User: The target is the flagellar protein FliJ from an unclassified Helicobacter.

Target sequence: MNTKFDSLLKIKKQELDKCEADMIYNNHLIALKNKEIDILLQDLNQINVPKNGDYWDFKNTQEVKKAFVEEIDKQRNEISRLKDIGKQLQKSHRIAFIEYEKIKYLQDIETKKMISKIKKNESKNLDEVGIMLFKSNKENV

Starting binder sequence: MSRREERRFMYKALRRLLRRIEETIEELIRRLEEAIESGDEDDPEEIEELIEKIAELEEKIDVIDEAMAGL

A model of the two together, with the target as the first chain:
């Protein structure tokens, strides 16, 4: 059953679905960067000053550790930016969801009005048939 | 962990870090090329900032390369 809201509802559903897809993608990017940080932390935590100064002294070891810390901090800053984007996406999603639900509610009301009108006409038609059958039965008595 | 295992681990860890820094440089170079192609004289500070960031990352590559050579 079609209503005057069909095209608008389709558009609003597409907008809502886009917001949801953007949120999923943003969360995926955050998860990837958290995995990258986990690897960097594992590498950093296993770096030690070699005994006997085999290949690095204390200063060289600290410089390598500093490079890892700087990369971890860069990844954390990027995650913070992605989280801010996620907050904006959540706000946009709420707006799109409410708009979709409002139009869906209007469609439901219009559909119920159409069904009610059909049922009233059906009841009226059955009453008229009943009167005709009653009159016909009286004449044949 | 043996000394040989330690050096292999450090080499792989430094290779992973180096790859990430190189990826960042490639991204910054792409942004720099886009800024230059737009001919946007309105934002010369962005171009200067990108060049400076690339130079800083190249210094980090030199530190990592030296550390790898010591292994």
């Amino acid at each position: 059953m079609n209503t005057k809201f069909d095209s608008l509802l389709k558009i609003k559903k597409q907008e809502l679905d886009k917001c949801e897809a953007d949120m999923i993608y943003n969360n995926h990017l955050i998860a990837l960067k958290n995995k990258e940080i986990d690897i960097l932390l594992q590498d950093l935590n296993q770096i030690n000053v070699p005994k006997n100064g085999d290949y690095w002294d204390f200063k060289n070891t600290q410089e390598v550790k500093k490079a890892f810390v700087e990369e971890i901090d860069k990844q954390r800053n990027e995650i913070s930016r992605l989280k801010d984007i996620g907050k904006q996406l959540q706000k946009s999603h709420r707006i799109a969801f409410i708009e979709y639900e409002k139009i869906k509610y209007l469609q439901d009301i219009e559909t119920k009005k159409m069904i009610s009108k059909i049922k009233k006409n059906e009841s009226k038609n059955l009453d008229e048939v009943g009167i005709m059958l009653f009159k016909s039965n009286k004449e044949n008595v | 962990m043996s000394r040989r295992e330690e050096r292999r681990f450090m080499y792989k860890a430094l290779r992973r870090l180096l790859r990430r820094i190189e990826e960042t440089i490639e991204e910054l170079i792409r942004r720099l090329e886009e800024a230059i192609e737009s001919g946007d004289e309105d934002d010369p500070e962005e171009i200067e900032e990108l060049i400076e960031k690339i130079a800083e990352l190249e210094e980090k590559i030199d530190v990592i390369d030296e550390a790898m050579a010591g292994l």

Advisor: All structures and binding outcomes here are a model's in silico predictions, not measurements.

User: The first trial edits the binder with T24R+A67M. How does it do?

Advisor: It outperforms the starting design in silico and becomes the current lead. On the binder's first helix, Thr24 hydrogen-bonds to target Lys74; Arg24 instead forms a salt bridge with target Glu71, though it lies near the like charge of Lys74. On the second helix, Ala67 contacts target Trp56, whereas the longer Met67 packs against target Val64. The pose shifts, and binder Arg7, Met10 and Leu14 lose their contacts with target Tyr55 or Trp56. Either edit could account for the gain.

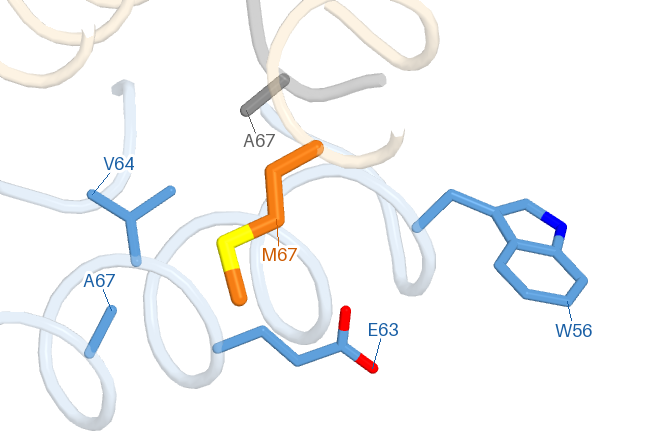
A67M beside target Trp56, Glu63, Val64 and Ala67, with the old side chain gray, the new one orange and target residues blue. In every panel, a dashed line is a polar contact in that particular model; the text follows the consensus of the predictions, so the two can differ.

User: What happens with A13V+K60R?

Advisor: This pair underperforms the current lead by a wide margin in silico, and the model cannot place it reliably. Binder Ala13 rests against target Asp43, where a branched valine may be too bulky. Binder Lys60 has no consistent contact in the lead. Crowding at position 13 is plausible, but the two edits are not separated.

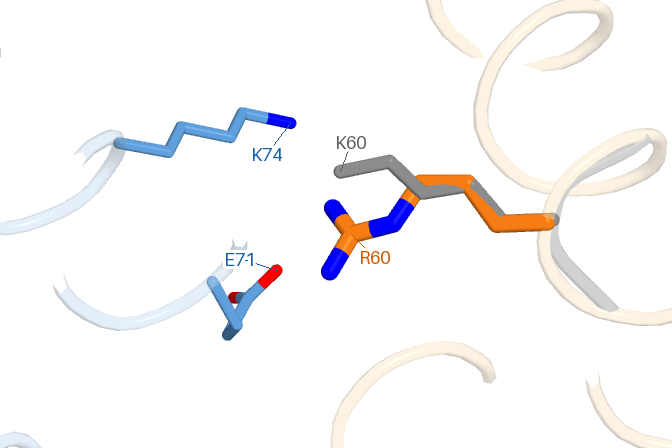
K60R overlaid on the lead's pose, near target Glu71 and Lys74.

User: And M10Q on its own?

Advisor: It outperforms the lead in silico and is carried forward. Met10, on the binder's first helix, packs against target Ile47. Gln10 keeps that packing and adds hydrogen bonds to target Thr61 and the backbone of target Asn48. Binder Glu6 also gains a bond to that backbone, and binder Arg24 is no longer close to target Lys74. Glutamine has about methionine's reach but ends in an amide, which probably suits a loop with backbone groups available for bonding.

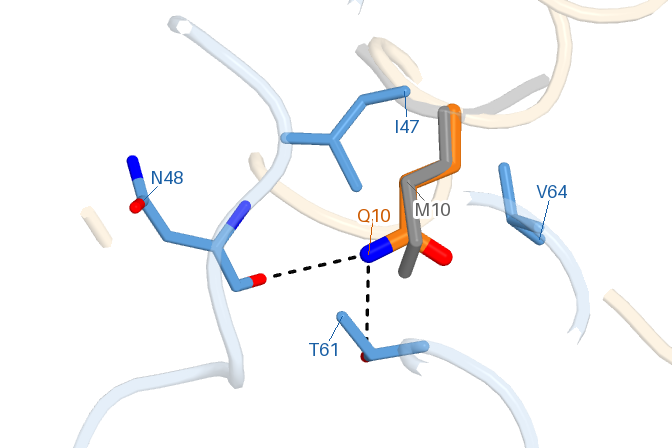
M10Q with target Ile47, Asn48, Thr61 and Val64.

User: How about R20T+K53E+V63A?

Advisor: The three together outperform the lead in silico, so all are kept. Binder Arg20 only grazes target Glu36 and Leu40, and the shorter Thr20 just brushes target Glu71 and Gln75. Positions 53 and 63, on the second helix, have no regular contact before or after. Elsewhere, binder Arg31 gains a salt bridge with target Glu78, and binder Lys60 switches its bridge from target Glu71 to Glu70. The helices may settle better, though no single edit can take the credit.

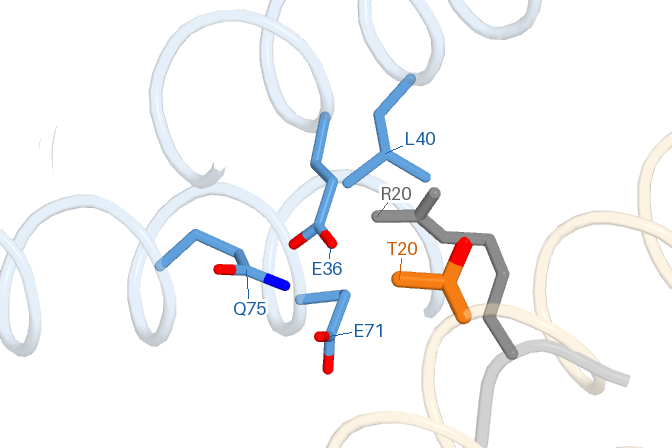
R20T among target Glu36, Leu40, Glu71 and Gln75.

User: What does L32R+K60G do?

Advisor: In silico it outperforms the lead and takes its place. Binder position 32 makes no steady contact as leucine or arginine. Gly60 gives up the salt bridge from binder Lys60 to target Glu70, but also removes a positive charge near target Lys74. Binder Ile21 gains packing against target Glu71, and binder Met67 against target Val64. Less repulsion and closer packing may outweigh the lost bridge, although neither edit is tested alone.

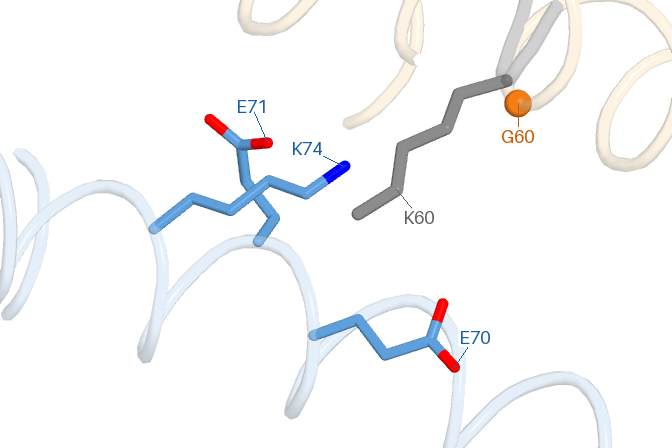
K60G near target Glu70, Glu71 and Lys74.

User: What comes of L14K+L17M+R31M?

Advisor: It underperforms heavily in silico, with no dependable binding pose. In the lead, binder Leu14 packs against target Val64, binder Leu17 against target Ala67, Phe68 and Glu71, and binder Arg31 pairs with target Glu78. The edits put a charge at a nonpolar contact, reshape its neighbor and remove a salt bridge. Any of these could be responsible.

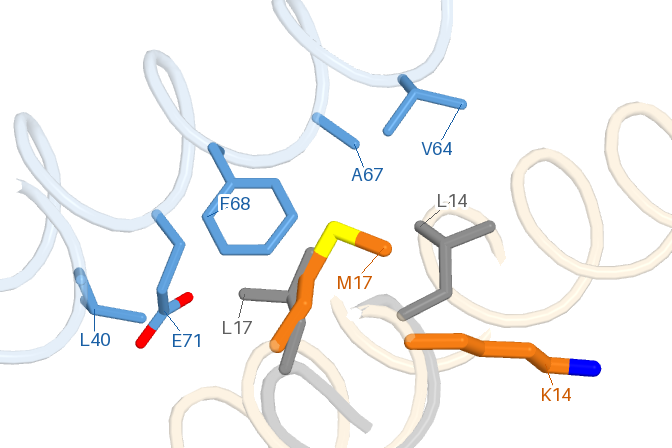
L17M and L14K overlaid on the lead's pose, with target Leu40, Val64, Ala67, Phe68 and Glu71.

User: What about G70R?

Advisor: It performs on a par with the lead in silico and is not kept. Gly70, near the end of the binder's second helix, has no stable contact. Arg70 hydrogen-bonds to target Asn60 and forms a salt bridge with target Glu63. Exposed polar contacts compete with water, which may be why these add no clear benefit.

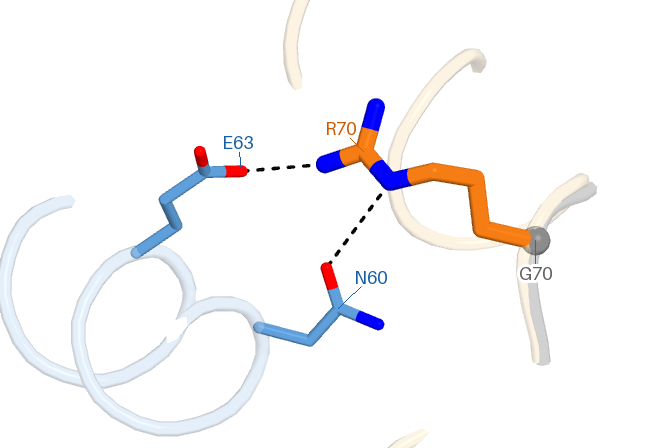
G70R with target Asn60 and Glu63.

User: And in combination, as R30E+E59R+G70R?

Advisor: The result is again level in silico, so the lead stays. Binder Arg70 still bridges to target Glu63, while binder positions 30 and 59 have no lasting target contact with either charge.

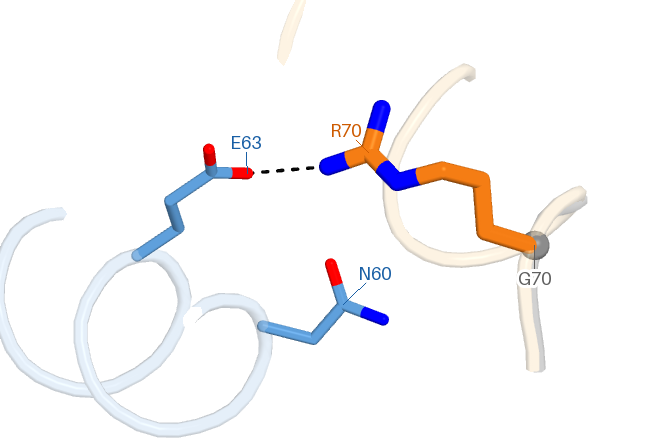
G70R in this variant, beside target Asn60 and Glu63.

User: How does I36A+E66N fare?

Advisor: It matches the lead in silico and is set aside. Neither binder position engages the target, before or after, which fits the lack of effect from trimming one side chain and neutralizing the other.

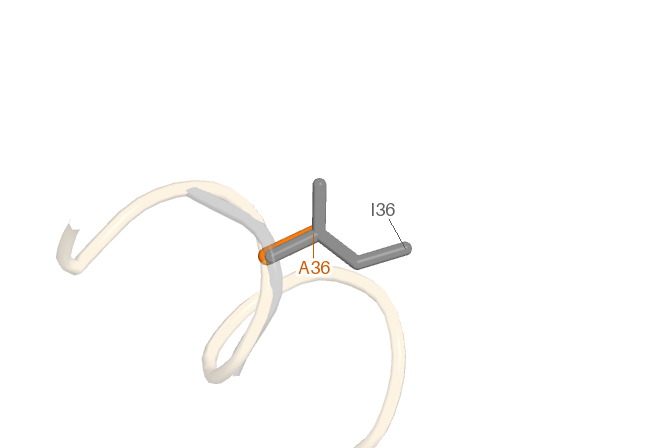
I36A, with no target residue near enough to draw.

User: And E37A+E59R?

Advisor: In silico there is little to choose between this and the lead, which remains. The edits make the binder more positive, but neither the old nor the new side chains hold a contact with the target.

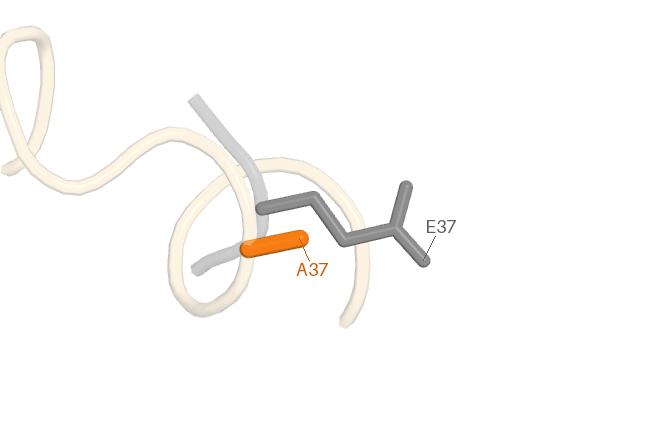
E37A, with no target residue within drawing range.

User: What does Q10I do?

Advisor: It underperforms the lead in silico and is dropped. Binder Ile10 packs against target Val64, but loses Gln10's packing on target Ile47 and its hydrogen bonds to target Asn48 and Thr61. Binder Glu6 also loses its bond to Asn48, and binder Arg3 lets go of target Pro50 and Asp54. With both methionine and isoleucine ranking below glutamine, the amide seems to anchor this end of the helix to the target's loop.

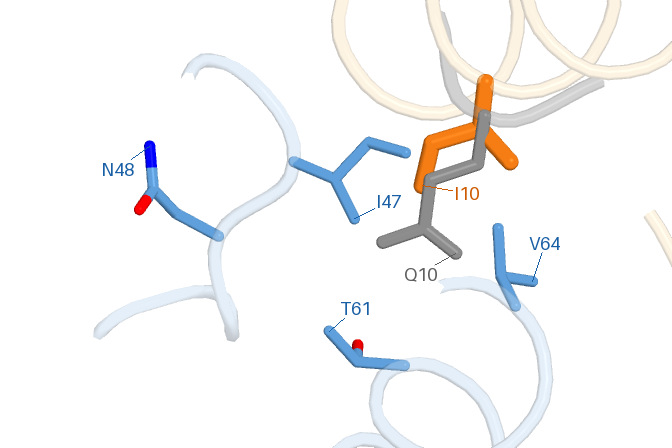
Q10I with target Ile47, Asn48, Thr61 and Val64.

User: What about E66N alone?

Advisor: It ties with the lead in silico and is not adopted. Neither glutamate nor asparagine at binder position 66 makes a steady contact, so the charge there appears to matter little.

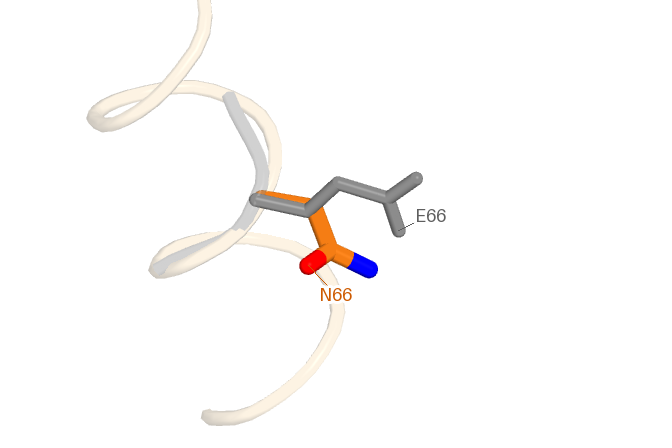
E66N, with no target residue close enough to show.

User: How does L14F+E27K turn out?

Advisor: The pair underperforms badly in silico, leaving the pose uncertain. A phenylalanine ring may not fit where binder Leu14 meets target Val64. Binder Glu27 forms a salt bridge with target Lys33, so lysine there could turn attraction into repulsion, even though it would remove a like charge near target Glu78. The trial cannot tell these causes apart.

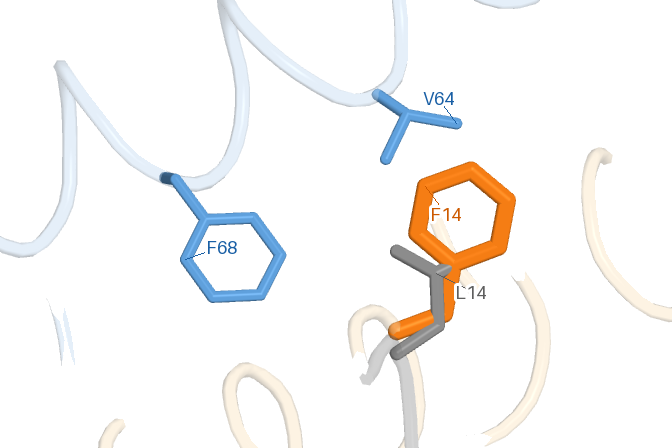
L14F overlaid on the lead's pose, with target Val64 and Phe68.

User: And R16N+M67R?

Advisor: This underperforms the lead by far in silico, and no trustworthy complex emerges. Binder Arg16 forms a salt bridge with target Asp43, which a short, neutral asparagine cannot reproduce. Binder Met67 lies against target Glu63, Val64 and Ala67, a largely nonpolar contact that may not accept arginine's charge. Either change could explain the drop.

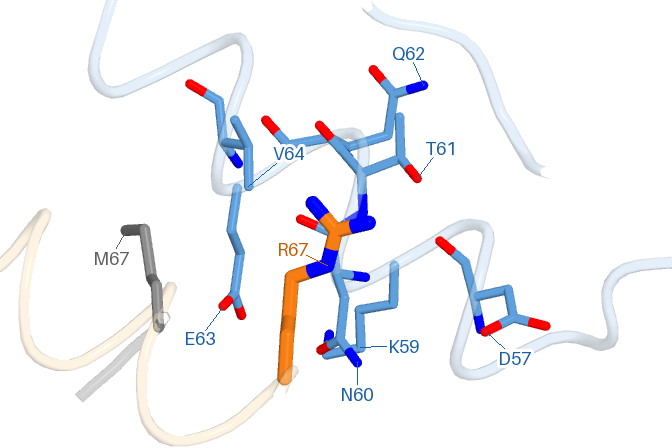
M67R overlaid on the lead's pose, near target residues including Asn60, Thr61, Glu63 and Val64.

User: What happens with L17M+R24Q?

Advisor: In silico it underperforms severely, with no reliable placement on the target. Gln24 cannot keep binder Arg24's salt bridge to target Glu71, and a flexible methionine may fit against target Ala67 and Phe68 less snugly than binder Leu17. Both variants containing L17M fall sharply, but each carries other edits.

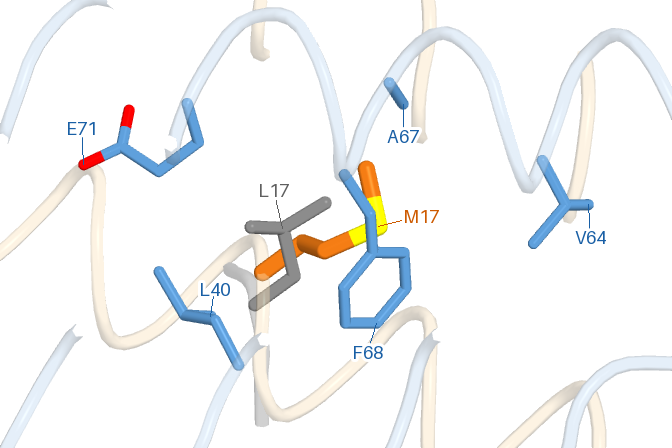
L17M overlaid on the lead's pose, with target Leu40, Val64, Ala67, Phe68 and Glu71.

User: How about Q10Y+L14F?

Advisor: It also underperforms by a large margin in silico, and the model settles on no convincing pose. Two aromatic rings arrive one helical turn apart, replacing binder Gln10, which bonds to target Asn48 and Thr61, and binder Leu14, which rests on target Val64. Crowding and lost hydrogen bonds are both reasonable explanations.

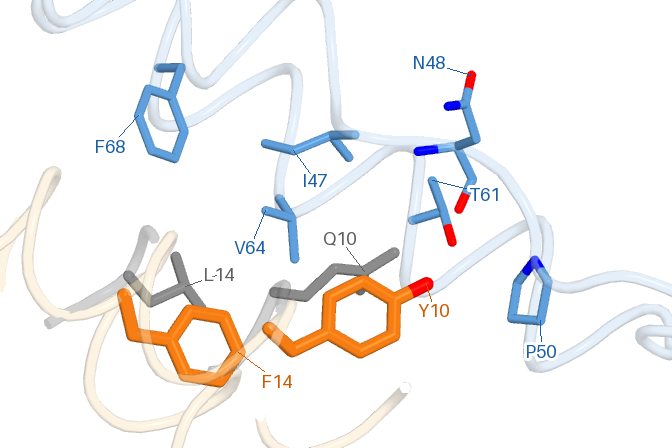
Q10Y and L14F overlaid on the lead's pose, with target Ile47, Asn48, Thr61, Val64 and Phe68.

User: What does L14I+I21S give?

Advisor: A variant that greatly underperforms in silico and cannot be positioned with confidence. Isoleucine keeps binder position 14 nonpolar but branches nearer the backbone, which may spoil the fit against target Val64. Serine removes most of the side chain that binder Ile21 lays against target Glu71. Their separate effects are unknown.

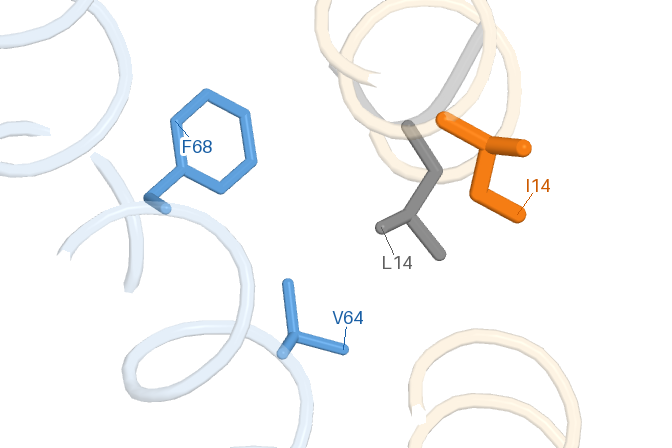
L14I overlaid on the lead's pose, with target Val64 and Phe68.

User: And E6L+L17R?

Advisor: The two underperform drastically in silico, without a well-defined pose. Binder Glu6 packs against target Asn48 and Pro50 and hydrogen-bonds to the Asn48 backbone, a bond leucine's side chain cannot make. Arginine in place of binder Leu17 would bring a charge against target Ala67 and Phe68, perhaps too costly even with target Glu71 nearby. Either edit may be the cause.

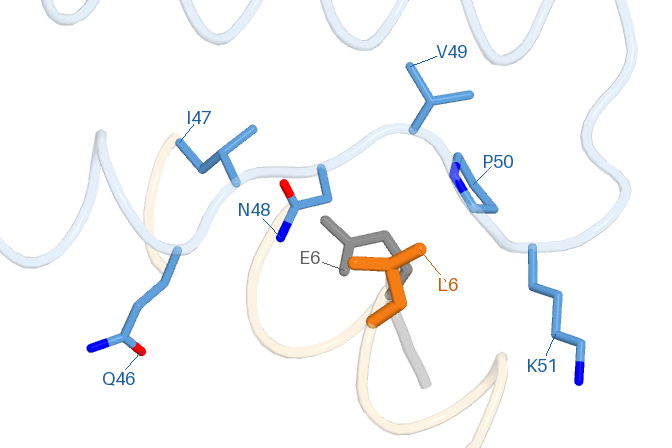
E6L overlaid on the lead's pose, beside target Gln46 through Lys51.

User: How does L50I do?

Advisor: It performs much like the lead in silico and is not kept. Position 50, on the binder's second helix, has no steady target contact with either of these similar side chains.

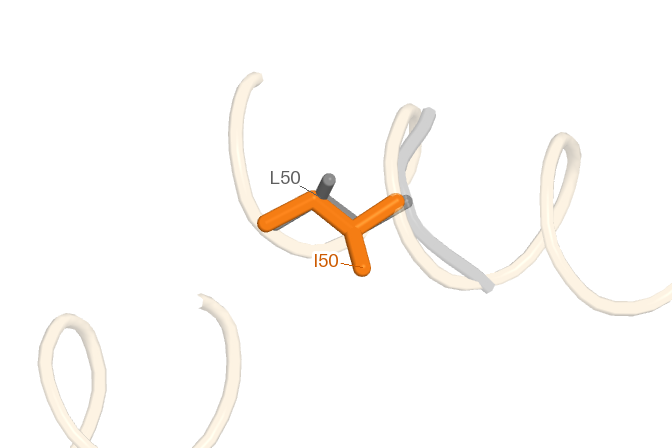
L50I, with no target residue near enough to appear.

User: Which design is best overall, and what does this target want from a binder?

Advisor: The lead from the fifth trial, carrying M10Q+R20T+T24R+L32R+K53E+K60G+V63A+A67M, far outperforms the start in silico, and its interface is predicted with confidence.

Final binder sequence: MSRREERRFQYKALRRLLRTIEERIEELIRRREEAIESGDEDDPEEIEELIEEIAELEEGIDAIDEMMAGL

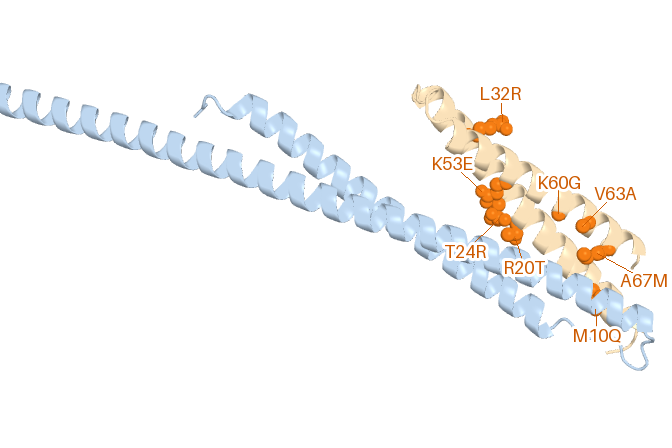
The final complex, with the target pale blue, the binder pale orange and side chains that differ from the start as orange spheres.

The predictions favor a first helix that carries most of the interface, with polar contacts on either side of a nonpolar middle. The best-supported choice is glutamine at binder position 10, bonding to target Asn48 and Thr61. Nearby, binder Glu6 holds the same target loop, binder Phe9 packs against target Gln46 and Ile47, and binder Arg3 and Arg7 pair with target Asp57.

In the middle, they favor a small Ala13 and leucines at binder positions 14 and 17, facing target Val64, Ala67 and Phe68, with binder Ile21 alongside and binder Met67 packing in from the second helix. Along the first helix they favor complementary charges: binder Arg16 with target Asp43, binder Arg24 with target Glu71, binder Glu27 with target Lys33, and binder Arg31 with target Glu78. In the final model, binder Thr20 also hydrogen-bonds to target Glu36. These preferences rest on modelled contacts and combined edits, so each is less certain individually.

The predictions argue against a purely nonpolar side chain at binder position 10 and, more tentatively, against added bulk, branching near the backbone or charge in the nonpolar middle, or removing the first helix's salt bridges. The edits tried at binder positions 30, 36, 37, 50, 59 and 66, and an extra salt bridge from position 70, leave predicted binding about the same.